# Designing a minibinder for a TCP domain-containing protein

One phenylalanine stood out on this largely helical TCP domain-containing protein, with leucine, arginine and aromatic side chains from the first helix of a 94-residue minibinder gathered around it. All structures here were computed, and each outcome is a prediction of how binding would change, with no measurement behind it.

Target sequence: MSQASKHVEWCLNKAKKEIEECKKLGKRQKHRGLLKSNPNLEEAKKHLAKAEHDFEGITKFKEIGFSDWSMSAGFYCIYHCFLAVAAKFGYESSNQTCTISLMRFLKETNKIQLDEKFI

Starting binder: QSFLDLLRRLFRAILKLFDDEDEDDDDKNFAKNPELQKAILSAANLAAYIMFFMFNSDDGDPEFLELFEELDEEAMKGAQSAFKSFLKWIKPSQ

Here is the predicted structure of the unmutated complex.
Amino acid sequence: MSQASKHVEWCLNKAKKEIEECKKLGKRQKHRGLLKSNPNLEEAKKHLAKAEHDFEGITKFKEIGFSDWSMSAGFYCIYHCFLAVAAKFGYESSNQTCTISLMRFLKETNKIQLDEKFI
Amino acid sequence: QSFLDLLRRLFRAILKLFDDEDEDDDDKNFAKNPELQKAILSAANLAAYIMFFMFNSDDGDPEFLELFEELDEEAMKGAQSAFKSFLKWIKPSQ
């Protein structure tokens, strides 16, 4: 099992446990992991808009002398791009490392499925 | 600038996933779109490098360190090159 697959599994279990705890306590559902859900193109489009906004910020922060904020804008641009892909494939993420591992997992899962078809 | 070029490629590839024109389009099928897979993997590696730099290794998080174990040599070099280009672009010459 790859490290991406192990981390995605951990992220899914984390969210499941946290949601179950919220239900037991009668609290609003919250989690800091990864949740499988229905594909959501509207949510995906919202993330793409946020990513585009952050992309514009990369150069603008540098122009006004806030280059360290350009690094943050670059990261959040990538992060929202990944959240858009996740939403398209039916995942909700509240965790940055889970989101990055999910992207690697999606690649691996498709590769494994494709290889099995050709055997 | 290679960092901005990587982000533009990522945007272009992801936008193809949301094209409504044709269900048989290979660009919409993640498994059949190698350009999308490469762009996402390269961006994931770059994001991991940025997170490592920004958080200055609160290195007790084993999940964060595990993000690097899956990199092949070419993906690692691409992510490092993009990150170094970005650092040069944001830092003053001193």

That phenylalanine was the target's F55. Binder helices 1 and 3 covered much of the site, with helices 2, 4 and 5 adding contacts. Each round made substitutions in the reference, the best binder so far, which was replaced only when a variant improved on it.

## The surface around target K88 and F82

Round 1 made L17F in helix 1, where the leucine lay against target K88 and hydrogen-bonded to it through the backbone. The substitution was predicted to strengthen binding and entered the reference. F17 kept both interactions and also reached target F89, so the gain probably came from added aromatic contact.

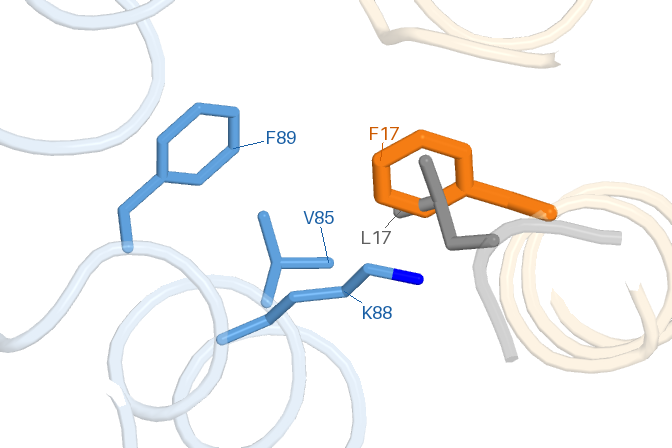
L17F near target V85, K88 and F89, with the old side chain gray, the new one orange and target residues blue. Only one of the repeated predictions is pictured each time, with dashes for its possible hydrogen bonds; the text follows the consensus of the predictions, so the two can differ.

Round 2 tried F18Y. The binder's phenylalanine sat among target L41, A44, L48, A84 and K88. By the model, the variant was less likely to bind, and it had no reliable placement on the target. Tyrosine adds only a hydroxyl, which may have lacked room or a partner in this mostly nonpolar pocket.

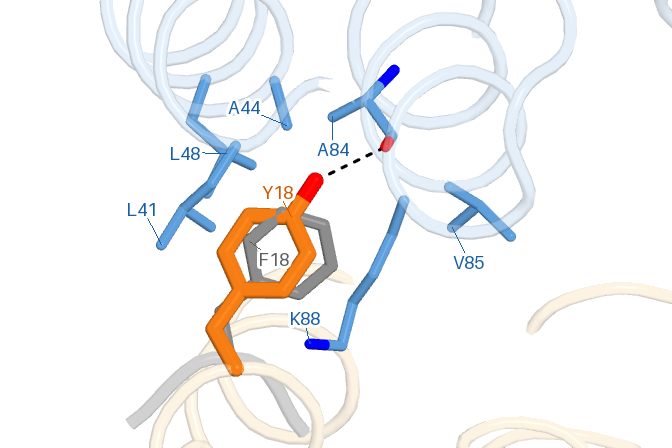
F18Y among target L41, A44, L48, A84, V85 and K88.

In round 3, A43E replaced a helix 3 alanine that rested on target F82. It was predicted to be very harmful, and the complex became uncertain. A longer, charged side chain probably could neither fit against the ring nor stay hydrated there.

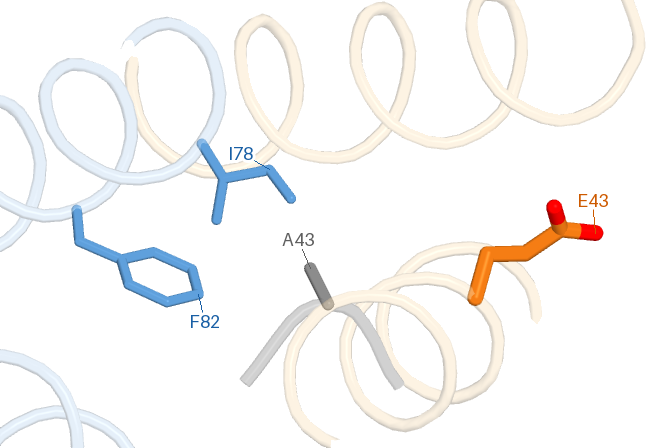
A43E, overlaid on the earlier design's pose, beside target I78 and F82.

## Helix 1 and its neighbors

Round 4 combined L7K, Q37N and L41I. Binder L7 touched target F55 and I78, Q37 grazed target K107, and binder L41 met target R104. Predicted binding weakened sharply, with no dependable structure. Burying lysine's charge is a plausible cause, though the three effects could not be separated.

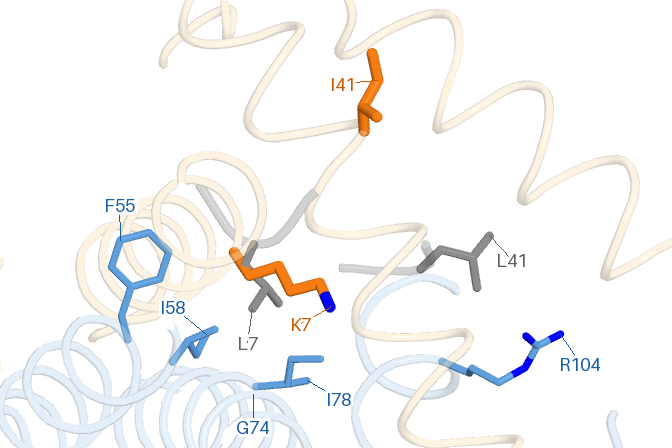
L7K and L41I, overlaid on the earlier pose, with target F55, I58, G74, I78 and R104.

L10H, in round 5, changed a leucine that leaned on target C81. The model found this variant much less likely to bind and could not place it with confidence. Histidine's flat, polar ring presumably made a poor partner for a hydrophobic patch.

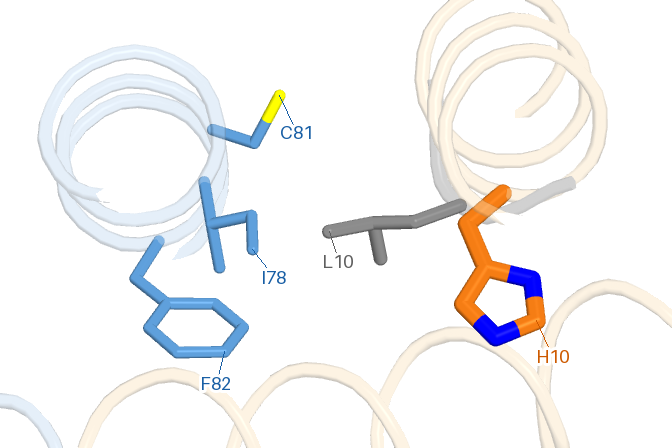
L10H near target I78, C81 and F82.

Round 6 brought together F3E, L4W and F30Y. Binder F3 covered target G74, L4 touched target I58, and F30 in helix 2 nestled among target F89, L106, K107 and N110. The set was predicted to be very harmful and left the pose unresolved. The added charge, bulk or hydroxyl could each have contributed.

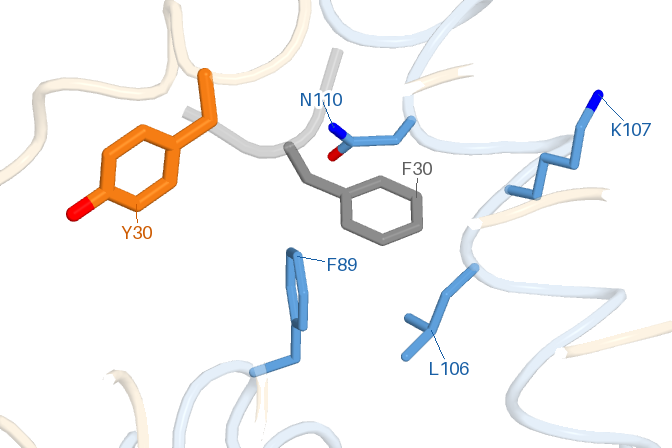
F30Y, overlaid on the earlier pose, among target F89, L106, K107 and N110.

Round 7 tested F18H, again at the phenylalanine enclosed by target L41, A44, L48, A84 and K88. It was predicted to weaken binding greatly, and no trustworthy complex emerged. Histidine is smaller than phenylalanine, so together with the tyrosine result this suggested that polarity mattered more than crowding.

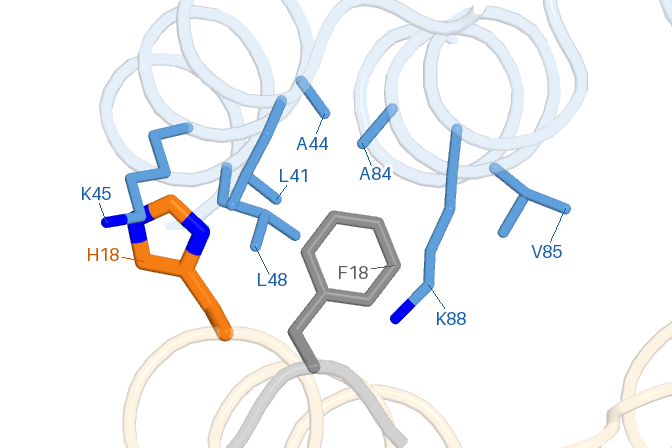
F18H, overlaid on the earlier pose, among target L41, A44, K45, L48, A84, V85 and K88.

Round 8 made F11I, at a ring then touching target A51 and E52. By the model, this variant was much more likely to bind, and it became the reference. I11 contacted target E52 and F55, while binder L7 gained target C77 and binder L15 gained target L48. Binder W89 lost its backbone hydrogen bond to target K62. The smaller side chain may have let helix 1 settle more closely along the target.

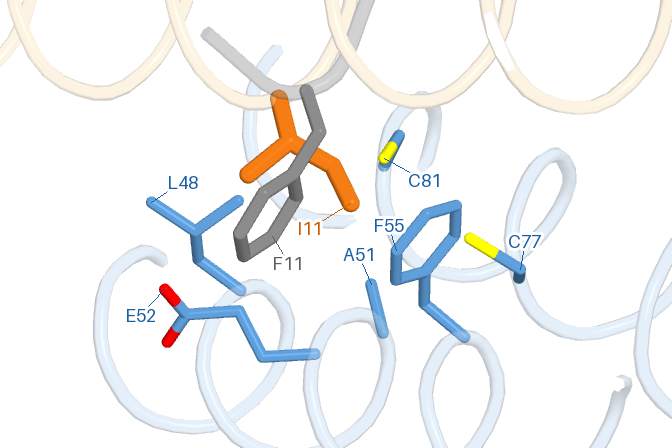
F11I with target L48, A51, E52, F55, C77 and C81.

In round 9, F18L replaced the ring lying against target L41, A44, L48, A84 and K88. It was predicted to be harmless but offered no gain, so F18 stayed. Leucine kept most of those neighbors, trading target A84 for K45, and binder L46 lost touch with target I78. The pocket apparently needed a hydrophobic occupant, aromatic or not.

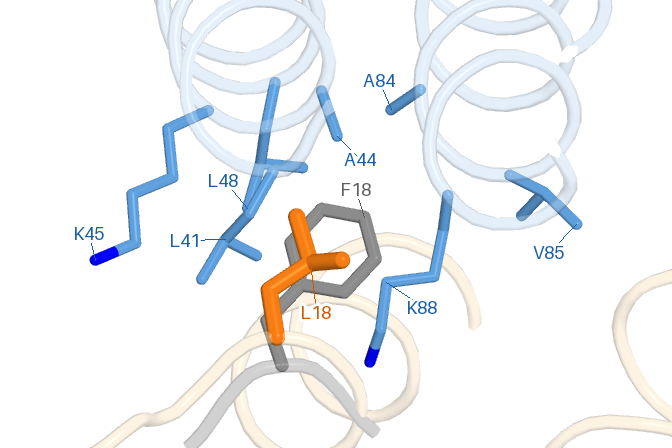
F18L among target L41, A44, K45, L48, A84, V85 and K88.

## The outer helices and the central contacts

Round 10 combined E69Q and E70G in helix 4 with F86R in helix 5. Binder E69 brushed target Q3. E70 touched Q3 too, hydrogen-bonded to the backbone of target A4 and sat near the like-charged target E108. Binder F86 lay on target I58, S70 and M71. The model predicted much weaker binding and gave no firm pose. Any relief of repulsion may have been outweighed by a helix-loosening glycine or an arginine on nonpolar surface.

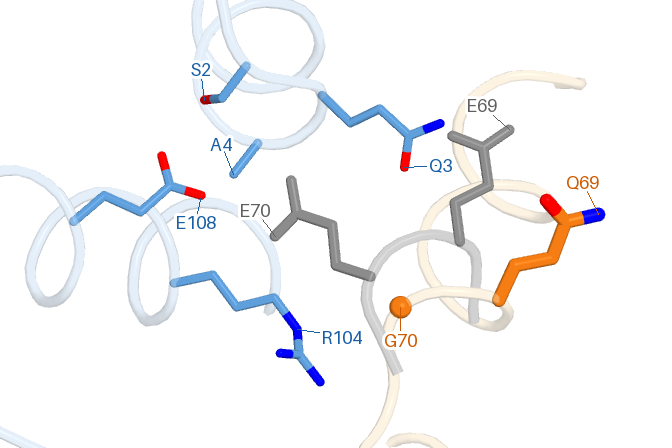
E70G and E69Q near target S2, Q3, A4, R104 and E108.

Round 11 introduced I14N, A31M and L46A. Binder I14 sat among target L48, C81 and V85, A31 met target N110 and L114, and L46 touched target I78. Together they were predicted to be very harmful, leaving the complex ill defined. Asparagine and alanine both removed hydrophobic surface, a likely cost, but no substitution was isolated.

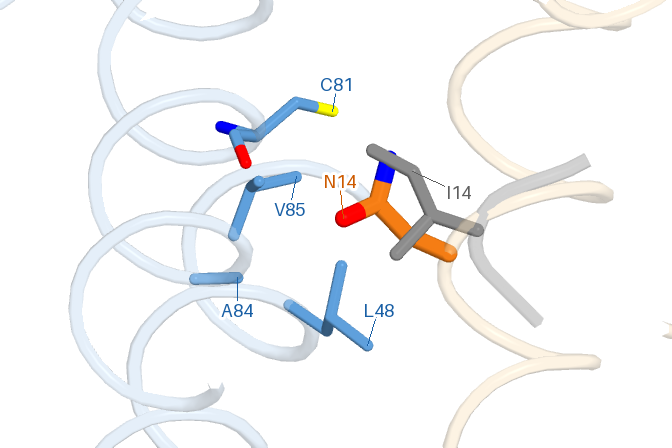
I14N with target L48, C81, A84 and V85.

F17W, A43V and L87N made up round 12. Binder F17 contacted target K88 and F89, A43 faced target F82, and L87 only skimmed target M71. The variant was far less likely to bind, by the model, and lacked a credible pose. Extra bulk at 17 or 43 might have crowded the interface, although L87N could also have been responsible.

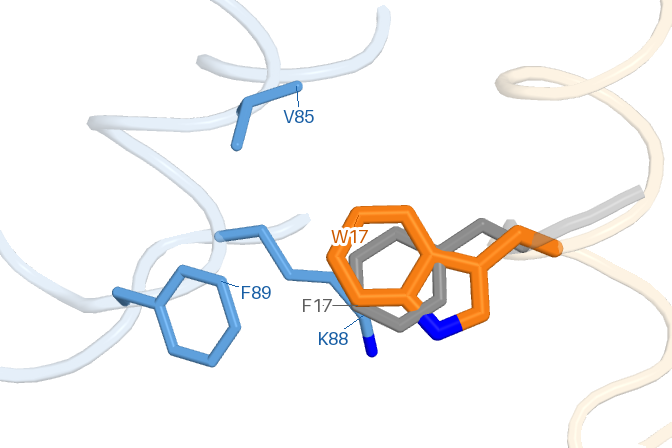
F17W beside target V85, K88 and F89.

Round 13 tested Q37D, where the binder's glutamine lay along target K107. This was predicted to weaken binding severely, with no reliable pose. The contacts did not explain it, since an acid near lysine might have seemed favorable.

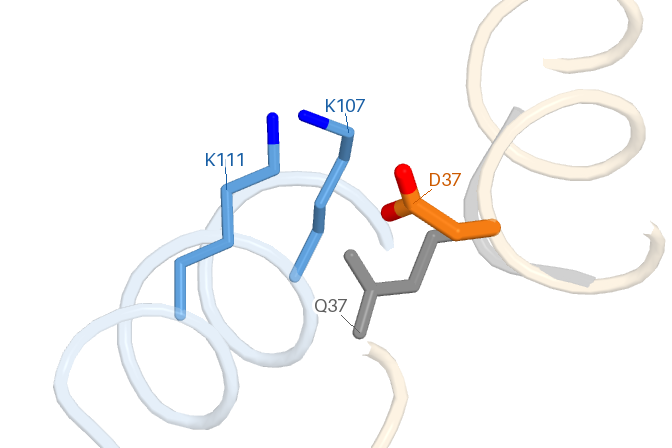
Q37D near target K107 and K111.

In round 14, I14E changed the isoleucine seated among target L48, C81 and V85. The model judged it very harmful and could not settle on a complex. Burying a carboxylate there was probably costly, which also fitted the variant carrying asparagine at this position.

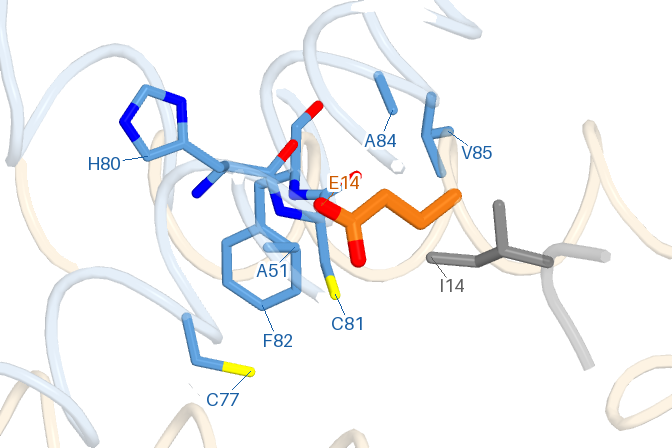
I14E, overlaid on the earlier pose, with target A51, C77, H80, C81, F82, A84 and V85.

Round 15 joined L7F, F18Y and P92V. Binder L7 touched target F55, C77 and I78, F18 filled the pocket between target L41 and K88, and the loop residue P92 had no consistent partner. Predicted binding weakened greatly and the placement was uncertain. F18Y had been unfavorable alone in an earlier reference, so this said little about the other two.

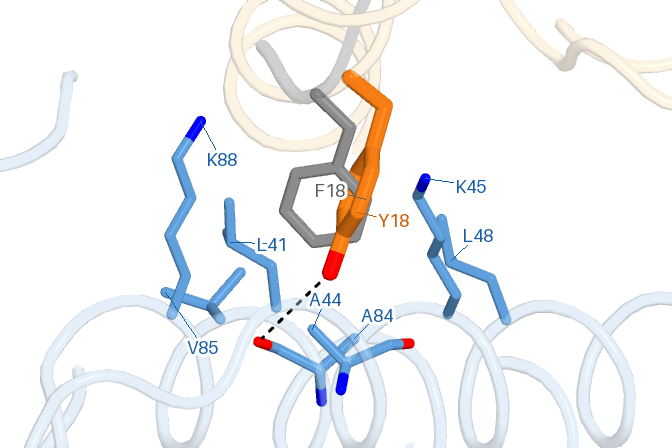
F18Y with target L41, A44, K45, L48, A84, V85 and K88.

Round 16 made A44P, at the binder's other alanine against target F82. The variant was predicted to be much less likely to bind, and its pose could not be trusted. Proline lacks a backbone NH and probably distorted helix 3.

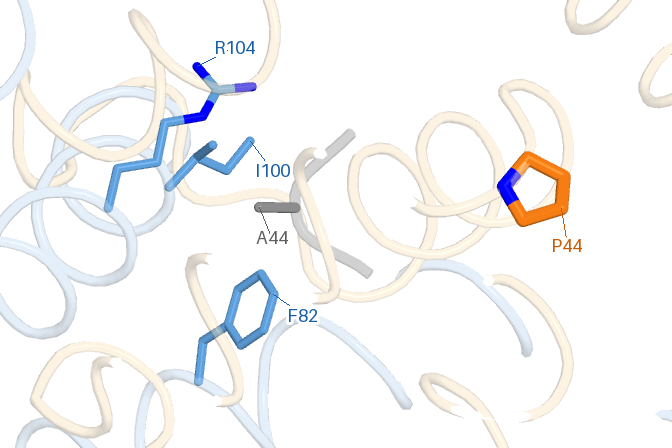
A44P, overlaid on the earlier pose, near target F82, I100 and R104.

Round 17 combined L15R, I50M and L67Q. Binder L15 touched target L48, I50 lay on target F75, and L67 contacted target T97, with a backbone hydrogen bond to target R104. The set was predicted to be helpful and was carried forward. R15 kept target L48 and added a salt bridge to target E52, while M50 stayed on F75. Q67 lay against target Q3 and A4 and hydrogen-bonded to target H7, S101 and R104. Elsewhere, binder L4 gained target F55, and binder D26 formed a salt bridge with target K88. The new polar pairings plausibly helped, but no single substitution could be credited.

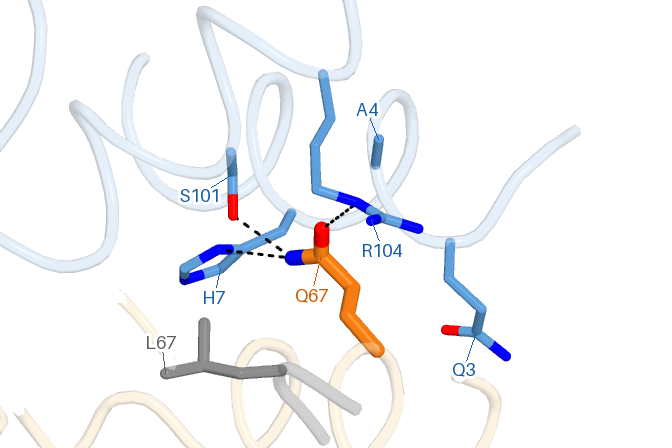
L67Q, with the old binder overlaid on the new pose, near target Q3, A4, H7, S101 and R104.

## The resulting interface

The best design carried F11I, L15R, L17F, I50M and L67Q. It was predicted to bind much more strongly than the starting binder, with a confidently modelled interface.

Best design: QSFLDLLRRLIRAIRKFFDDEDEDDDDKNFAKNPELQKAILSAANLAAYMMFFMFNSDDGDPEFLEQFEELDEEAMKGAQSAFKSFLKWIKPSQ

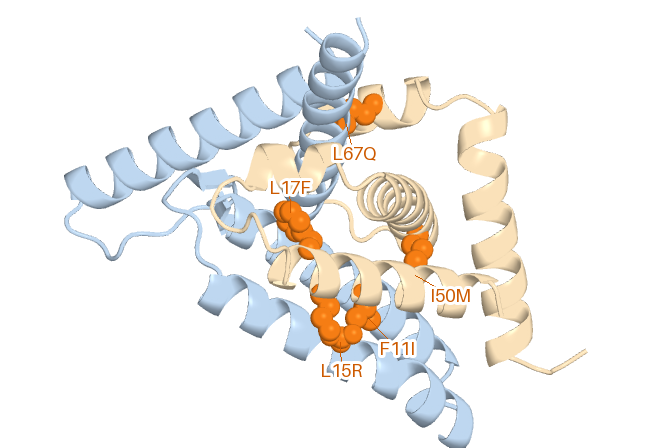
The whole final complex, with the target pale blue, the binder pale orange and side chains that differ from the start as orange spheres.

## What this target wants

The predictions favored a hydrophobic face on binder helix 1, running from target F55 past C81 and L48 to K88 and F89. That meant leucine at binder position 10, isoleucine at 11 and 14, phenylalanine at 17, and phenylalanine or leucine at 18. On helix 3, they favored keeping the alanines at 43 and 44 against target F82, and glutamine at 37. Binder F3, L4, L7, F30, L46 and F86 also carried the modelled interface, but were changed only in groups.

Polar side chains were favored where target partners awaited them: binder R15 by target E52, and binder Q67 by target H7, S101 and R104. The evidence covered these only as a set with M50. The predictions argued against histidine at binder 10 or 18, tyrosine at 18, acids at 14, 37 or 43, and proline at 44.